Designing a nanobody against a DUF4399 domain

The target is a DUF4399 domain-containing protein from Pseudomonadota. Its binding site consists almost entirely of loops, which offer hydrophobic side chains, exposed backbone and a few charges.

Target sequence: MIKIFSLIIPFLFFSLETTSNDFDSLECREGNPEVFFITPNQNLVTSTGVINLEFGIKNFNIAPAGQMACDSGHHHLLINVPLPDLTRPIPSDENHIHYGKGQTSDTIELPKGVHRLRLVLGNFAHIPHEDPIISDELIIEVR

The binder is a 113-residue nanobody, with this starting sequence: QVQLQESGGGLVQAGGSLRLSCAASGNSEDLNTLGWYRQAPGKEREFVAAINVGGNTKYADSVKGRFTISRDNAKNTVYLQMNSLKPEDTAVYYCASILIGYWGQGTQVTVSS

Here is the predicted structure of the unmutated complex.
Amino acid sequence: MIKIFSLIIPFLFFSLETTSNDFDSLECREGNPEVFFITPNQNLVTSTGVINLEFGIKNFNIAPAGQMACDSGHHHLLINVPLPDLTRPIPSDENHIHYGKGQTSDTIELPKGVHRLRLVLGNFAHIPHEDPIISDELIIEVR
Amino acid sequence: QVQLQESGGGLVQAGGSLRLSCAASGNSEDLNTLGWYRQAPGKEREFVAAINVGGNTKYADSVKGRFTISRDNAKNTVYLQMNSLKPEDTAVYYCASILIGYWGQGTQVTVSS
Repeated sequence: MIKIFSLIIPFLFFSLETTSNDFDSLECREGNPEVFFITPNQNLVTSTGVINLEFGIKNFNIAPAGQMACDSGHHHLLINVPLPDLTRPIPSDENHIHYGKGQTSDTIELPKGVHRLRLVLGNFAHIPHEDPIISDELIIEVR
Repeated sequence: QVQLQESGGGLVQAGGSLRLSCAASGNSEDLNTLGWYRQAPGKEREFVAAINVGGNTKYADSVKGRFTISRDNAKNTVYLQMNSLKPEDTAVYYCASILIGYWGQGTQVTVSS
């Protein structure tokens, strides 16, 4: 005769995780992260200055800036500038465009000439990750 | 449109304390995560601390244990309590809307030895 009904209700733990500032830790990675241009997928010579861009990511998550997770980031586009100090927030200006809402596409206007484009992932605070995740350079010539 | 107004900076001796305030206004999405950055003369801007509407925080290693970020969601105001100040904490401190990468005008903190 089975008579035992034992309902064990586990306490719901909500952890208020007091996050440390170790937001770039390599320990969070599950593979080798990559960032790249989907469009254009190679260097481009064009007569139009209106350029459609699509950004890709591999082995890493896209999240808006301000989301406090260590295996995620958002795209920053560098136009005609060298890599910034990779330990500091990436600048925000006409040569450093951040996609802080997690956007993966944009349309930009480039004047005639040769332009050098590069993607860098930023963490929740707009700082490149430890062992930074940086694309190959894309060259666009507008004739 | 996001507006950020910092206050509470000043001159303090090493080992002293200051409390910074930032009054924020704008879309609730843009104010979800607010923070503090700082820039010392001749150096690049650096992250200090951040807090979201849920009260989750992050700190730079250099300030952990000395600085406490807090917020009053009803007033859209964020605070930075700075204790055990060192001369290397001397900088302009900027309030930020982290989602959109927007910084205020900043408030000067000077820590004398």

Numbering is sequential along each chain and follows no antibody scheme. Every structure and binding effect described here is predicted by computation, not measured.

In the starting model, the binder's framework residue Phe47 rests against the target's Phe23, Phe124, Ala125 and Ile127. Nearby, binder Tyr37 lies against target Pro89 and hydrogen-bonds to the backbone of Ala125, while binder Glu46 forms a salt bridge with target Arg88. All three CDR loops add contacts. Each mutant is compared with the template, meaning the best design so far.

The first mutant, N56Y/I100Q, is predicted to make binding much weaker. In the template, CDR2 Asn56 only grazes target Met68, and CDR3 Ile100 only grazes target His98 and Lys101. The mutant has no reliable bound model, and we cannot separate the effect of the bulky tyrosine from that of the polar glutamine.

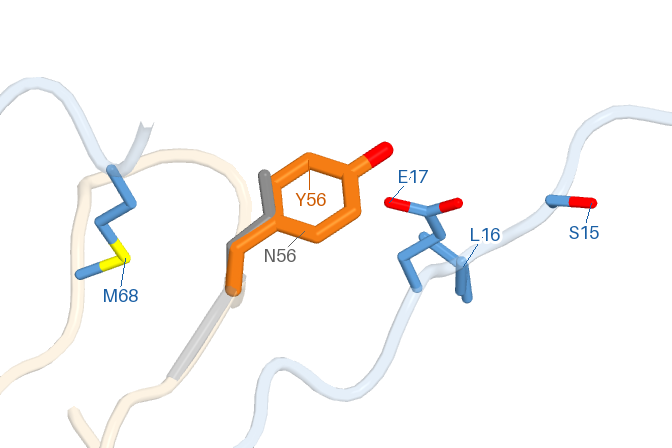
N56Y laid onto the template's pose near target Leu16, Glu17 and Met68, with the old side chain gray, the new one orange and target residues blue. Throughout, dashed lines are the polar contacts of just the one model drawn; the description keeps to bonds found in a majority of the models.

Were the binder to take on K58L/G101Q, the expected result would be a large loss of binding. CDR2 Lys58 lies against the target's Phe23, Met68 and Phe124, whereas CDR3 Gly101 just brushes its His98 and His126. The pair shortens one side chain and adds another where there was none. No convincing complex emerges, and either change could be responsible.

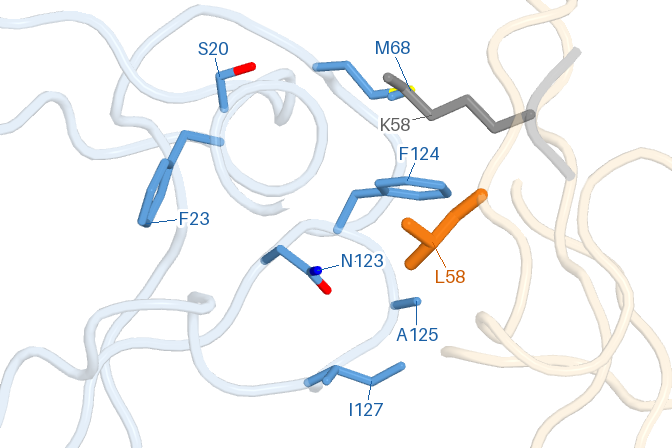
K58L beside target Phe23, Met68 and Phe124.

With I100N, the predicted interface is worse than the template's. Asparagine replaces a hydrophobic side chain with a polar one, and the binder's placement becomes uncertain. Since Ile100 hardly meets target His98 and Lys101, its contacts do not explain the loss; it may help shape CDR3.

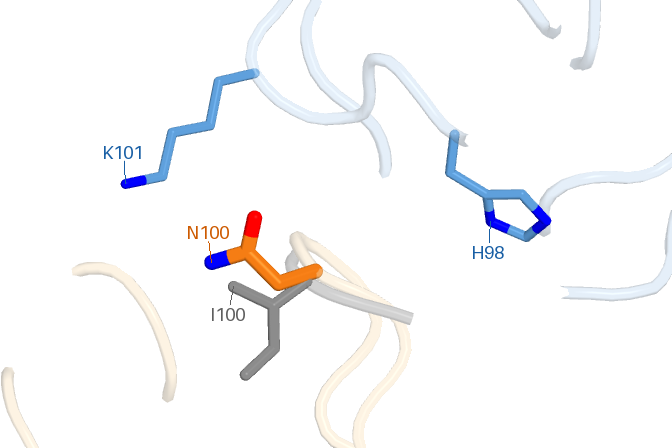
I100N beside target His98 and Lys101.

K58I/I100Q makes predicted binding much weaker. A short, branched isoleucine replaces the lysine that reaches target Phe23, Met68 and Phe124, and binder position 100 again turns polar. There is no dependable pose in which to tell their effects apart.

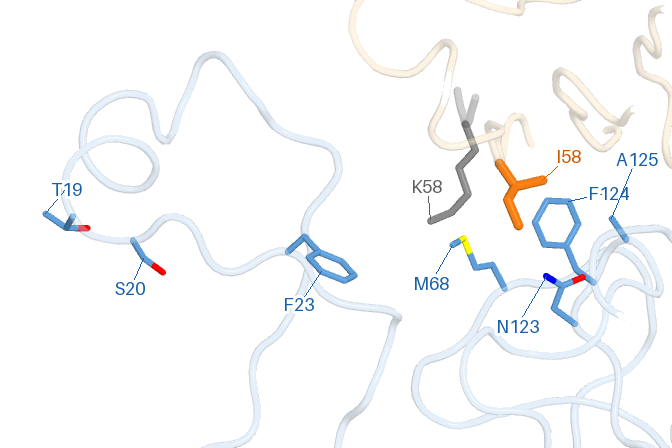
K58I near target Phe23, Met68 and Phe124.

Introducing K58L alone would bring a large loss of binding, according to the prediction. The mutant has no well-defined pose, so this substitution suffices to upset the starting design. Leucine might seem a natural partner for the target's Phe23, Met68 and Phe124. Lysine, however, also offers a hydrocarbon stretch, and its greater reach or charged tip probably matters.

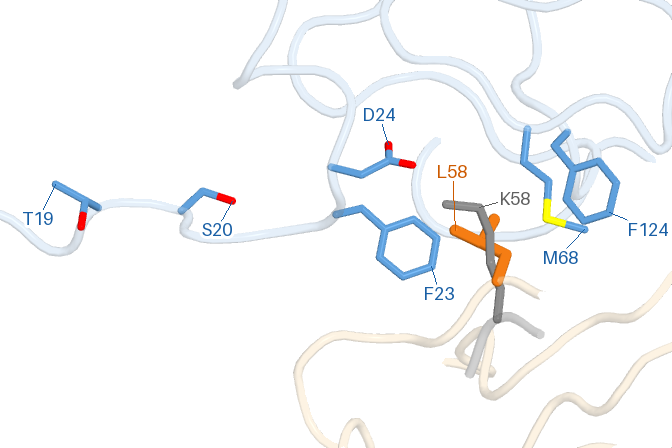
K58L near target Phe23, Asp24, Met68 and Phe124.

The modelled interface of N52S is worse than that of the template. CDR2 Asn52 has only a glancing contact with target Met68, yet the smaller serine leaves the complex unresolved. That contact is too slight to account for the result.

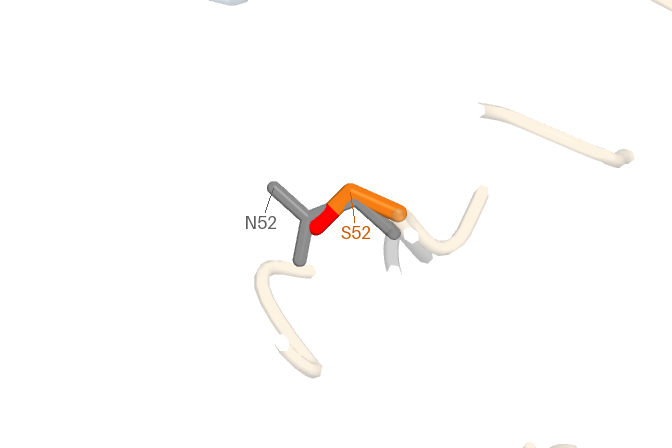
N52S, with no target residue close enough to be drawn.

T33I/L99Y is predicted to weaken binding greatly, and it yields no trustworthy pose. CDR1 Thr33 sits against target Gly66 and hydrogen-bonds to its backbone, while CDR3 Leu99 lies along target Lys101. Isoleucine lacks threonine's hydroxyl and tyrosine needs more room than leucine, so both are plausible causes.

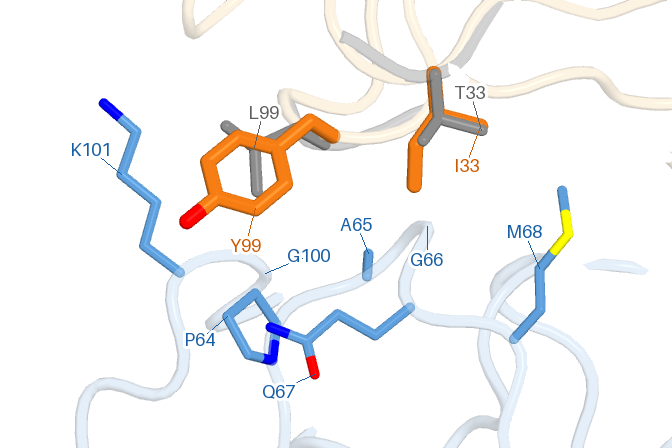
T33I/L99Y laid onto the template's pose near target Ala65, Gly66 and Lys101.

Were the binder to carry T33G/T57S, we would expect a large loss of binding. Glycine removes the side chain that meets target Gly66, while serine trims a CDR2 residue that scarcely reaches target Met68. The binder cannot be placed with confidence. Thr33 has more contact to lose, but neither substitution is tested alone.

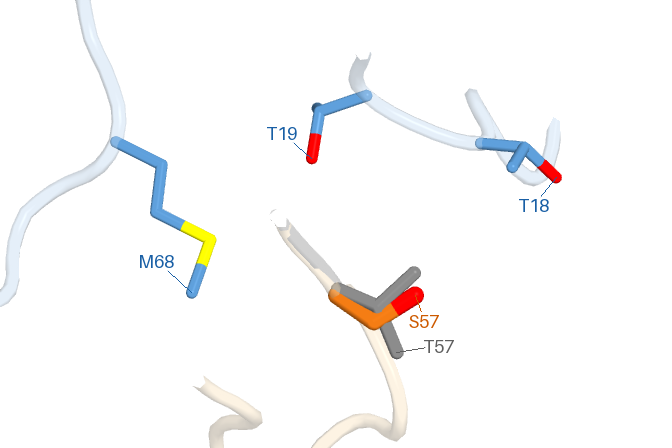
T57S laid onto the template's pose near target Thr18, Thr19 and Met68.

For N56D, the computed interface is better than the template's. Aspartate keeps asparagine's size and adds a negative charge. Both merely skim target Met68, so no new contact explains the gain. This mutant becomes the template.

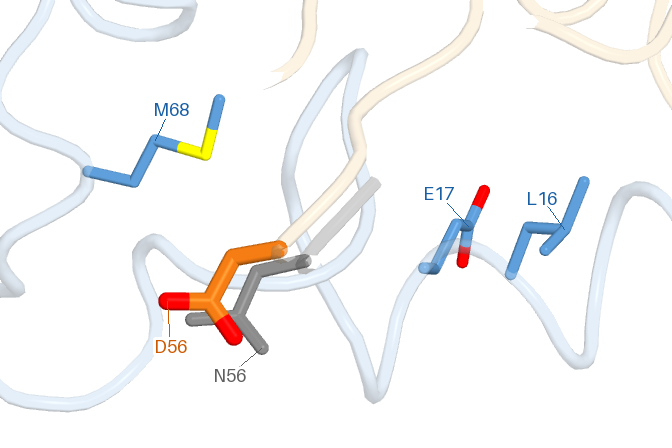
N56D near target Leu16, Glu17 and Met68.

L99D makes binding weaker in the prediction. One might expect aspartate to pair with target Lys101, but it loses leucine's contact there and only brushes target Ala65 and Gly100. Next door, binder Ile98 gives up its packing against target Ala65 and Gly66, and both it and binder Ala50 gain contact with target Phe124. Position 99 seems to serve by packing along the lysine and keeping its neighbour seated.

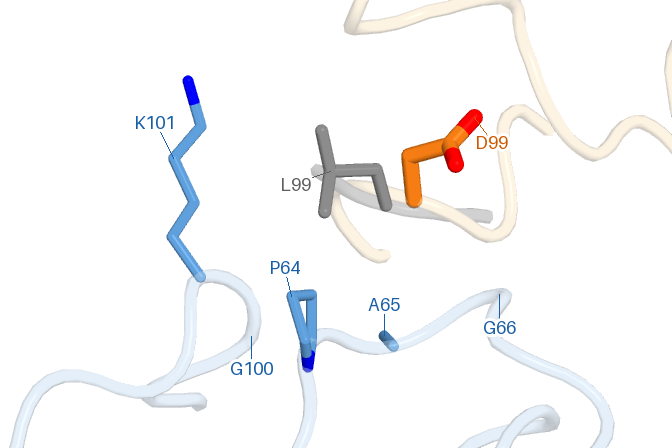
L99D near target Ala65, Gly100 and Lys101.

Adopting I98V would cause a large predicted loss of binding. CDR3 Ile98 fits against target Ala65 and Gly66, and its backbone hydrogen-bonds to target His126. Valine is only one carbon smaller and has the same backbone, yet no reliable complex is found. The fit apparently depends on isoleucine's full length.

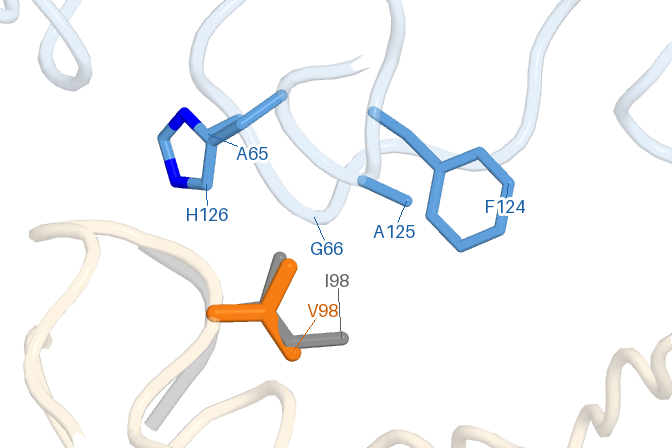
I98V near target Ala65, Gly66 and His126.

With K58R/Y59K, the predicted interface improves on the template's. At this stage binder Lys58 contacts target Met68 and Phe124; arginine keeps both and also reaches Leu26. Binder position 59 trades a faint contact with target Phe23 for an equally faint one with Asp22. Arginine's long, flat-ended side chain offers a reasonable explanation, although the credit belongs to the pair. Both substitutions join N56D in the template.

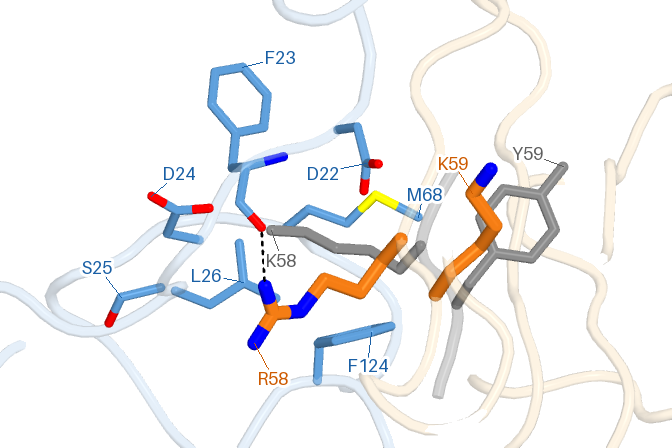
K58R/Y59K near target Asp22, Phe23, Leu26, Met68 and Phe124.

N52T is predicted to make binding weaker. Threonine packs against target Met68, which asparagine only grazes, so added contact does not guarantee a gain. As serine also fares worse, the asparagine amide may support the shape of CDR2.

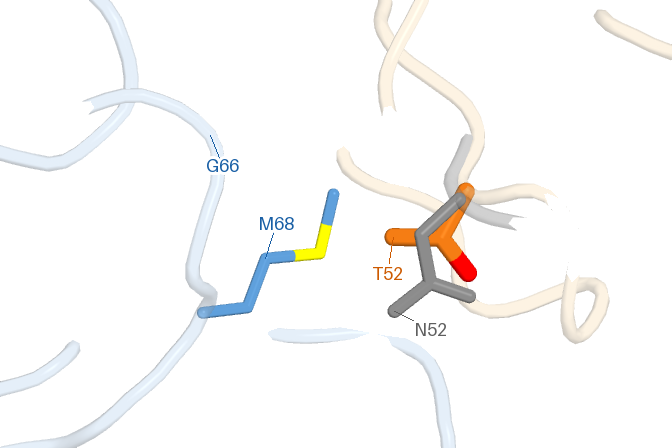
N52T beside target Gly66 and Met68.

Were the binder to take on D56F, the modelled result would be a large loss of binding. Asp56 lies at the fringe, just touching target Asn21 and Met68, and with phenylalanine no credible pose remains. Recalling the earlier tyrosine-containing mutant, we can infer that this position prefers a small polar side chain to an aromatic ring.

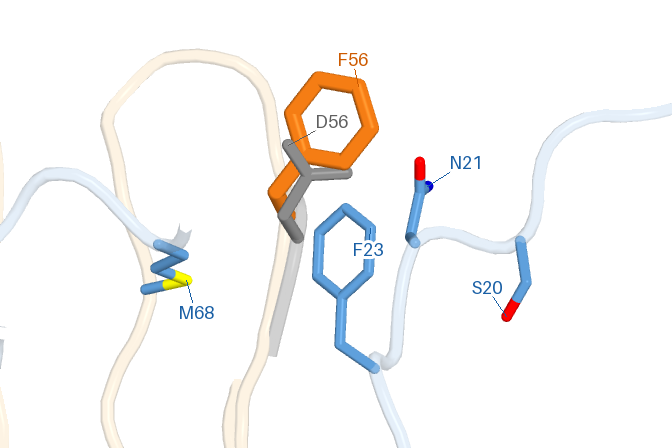
D56F near target Asn21, Phe23 and Met68.

The computed interface of R58L is worse than that of the template. This time leucine does give a bound model. It keeps target Leu26 and Phe124 and gains Phe23, while binder Ala50 also meets Phe124, but the contact with target Met68 is lost. This fits the idea that position 58 needs reach, and perhaps positive charge, beyond simple hydrophobicity.

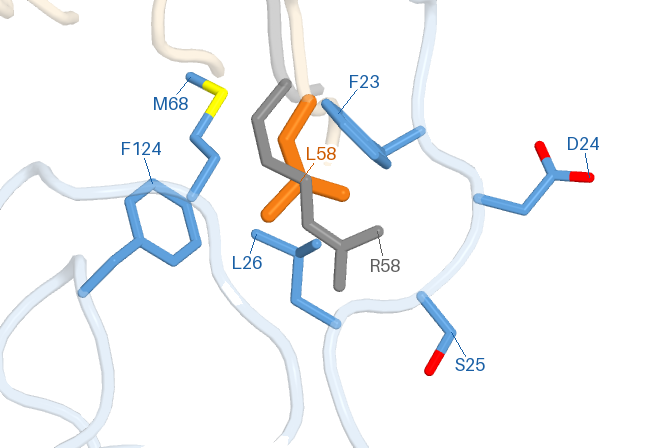
R58L near target Phe23, Leu26, Met68 and Phe124.

G101F makes predicted binding much stronger. Where glycine only approaches target His98 and His126, phenylalanine packs against both, and against Pro89 and Ser92 as well. The ring appears to fill vacant space, with the proline and histidine rings as suitable partners. Elsewhere, binder Glu44 gains a backbone hydrogen bond with target Arg88, while binder Glu46 packs less against that arginine but retains the salt bridge. The substitution is kept.

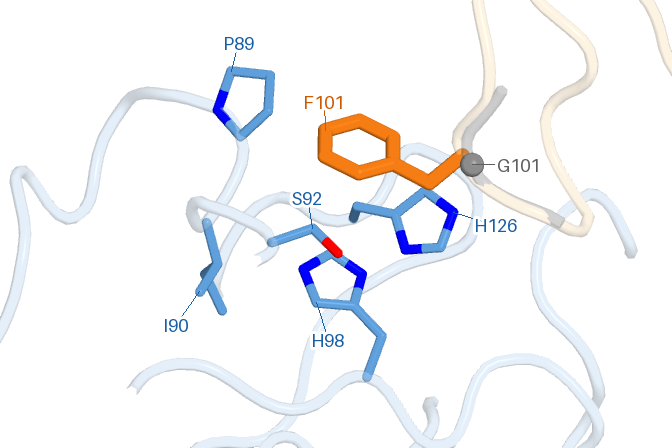
G101F among target Pro89, Ser92, His98 and His126.

The best design overall is therefore N56D/K58R/Y59K/G101F. Its interface is modelled with confidence, and it is predicted to bind much better than the starting nanobody.

Final sequence: QVQLQESGGGLVQAGGSLRLSCAASGNSEDLNTLGWYRQAPGKEREFVAAINVGGDTRKADSVKGRFTISRDNAKNTVYLQMNSLKPEDTAVYYCASILIFYWGQGTQVTVSS

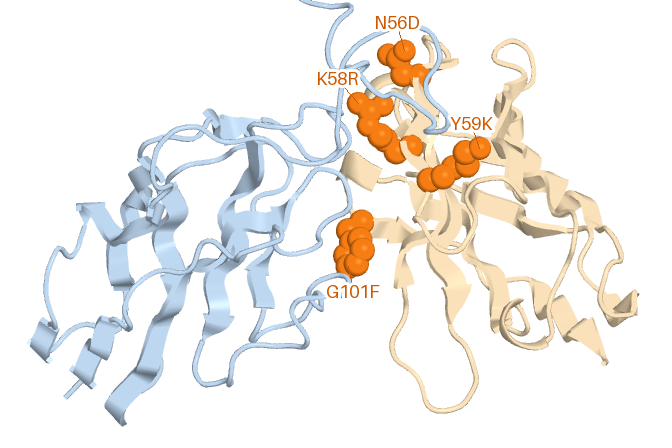
The final complex, with the target pale blue, the binder pale orange and the side chains that differ from the start as orange spheres.

For this target, the predictions favor an aromatic ring at binder position 101, facing the target's Pro89, Ser92, His98 and His126. They favor a long, basic side chain at binder position 58, where arginine spans target Leu26, Met68 and Phe124 and, in the final model, hydrogen-bonds to the Met68 backbone. CDR3 does best with hydrophobic residues: Ile98 against target Ala65 and Gly66, Leu99 along target Lys101, and Ile100 beside them. Binder Thr33 supplies a small hydrogen-bonding partner for target Gly66. The framework residues Tyr37, Glu44, Glu46 and Phe47 complete the interface around target Arg88, Pro89 and the Phe124 loop, though none is varied here.

At the binder's edge, the predictions favor small polar residues, namely Asn52 and Asp56. They argue against serine or threonine at 52, an aromatic ring at 56, a shorter aliphatic side chain at 58 or 98, and a small polar or acidic replacement at 99 or 100.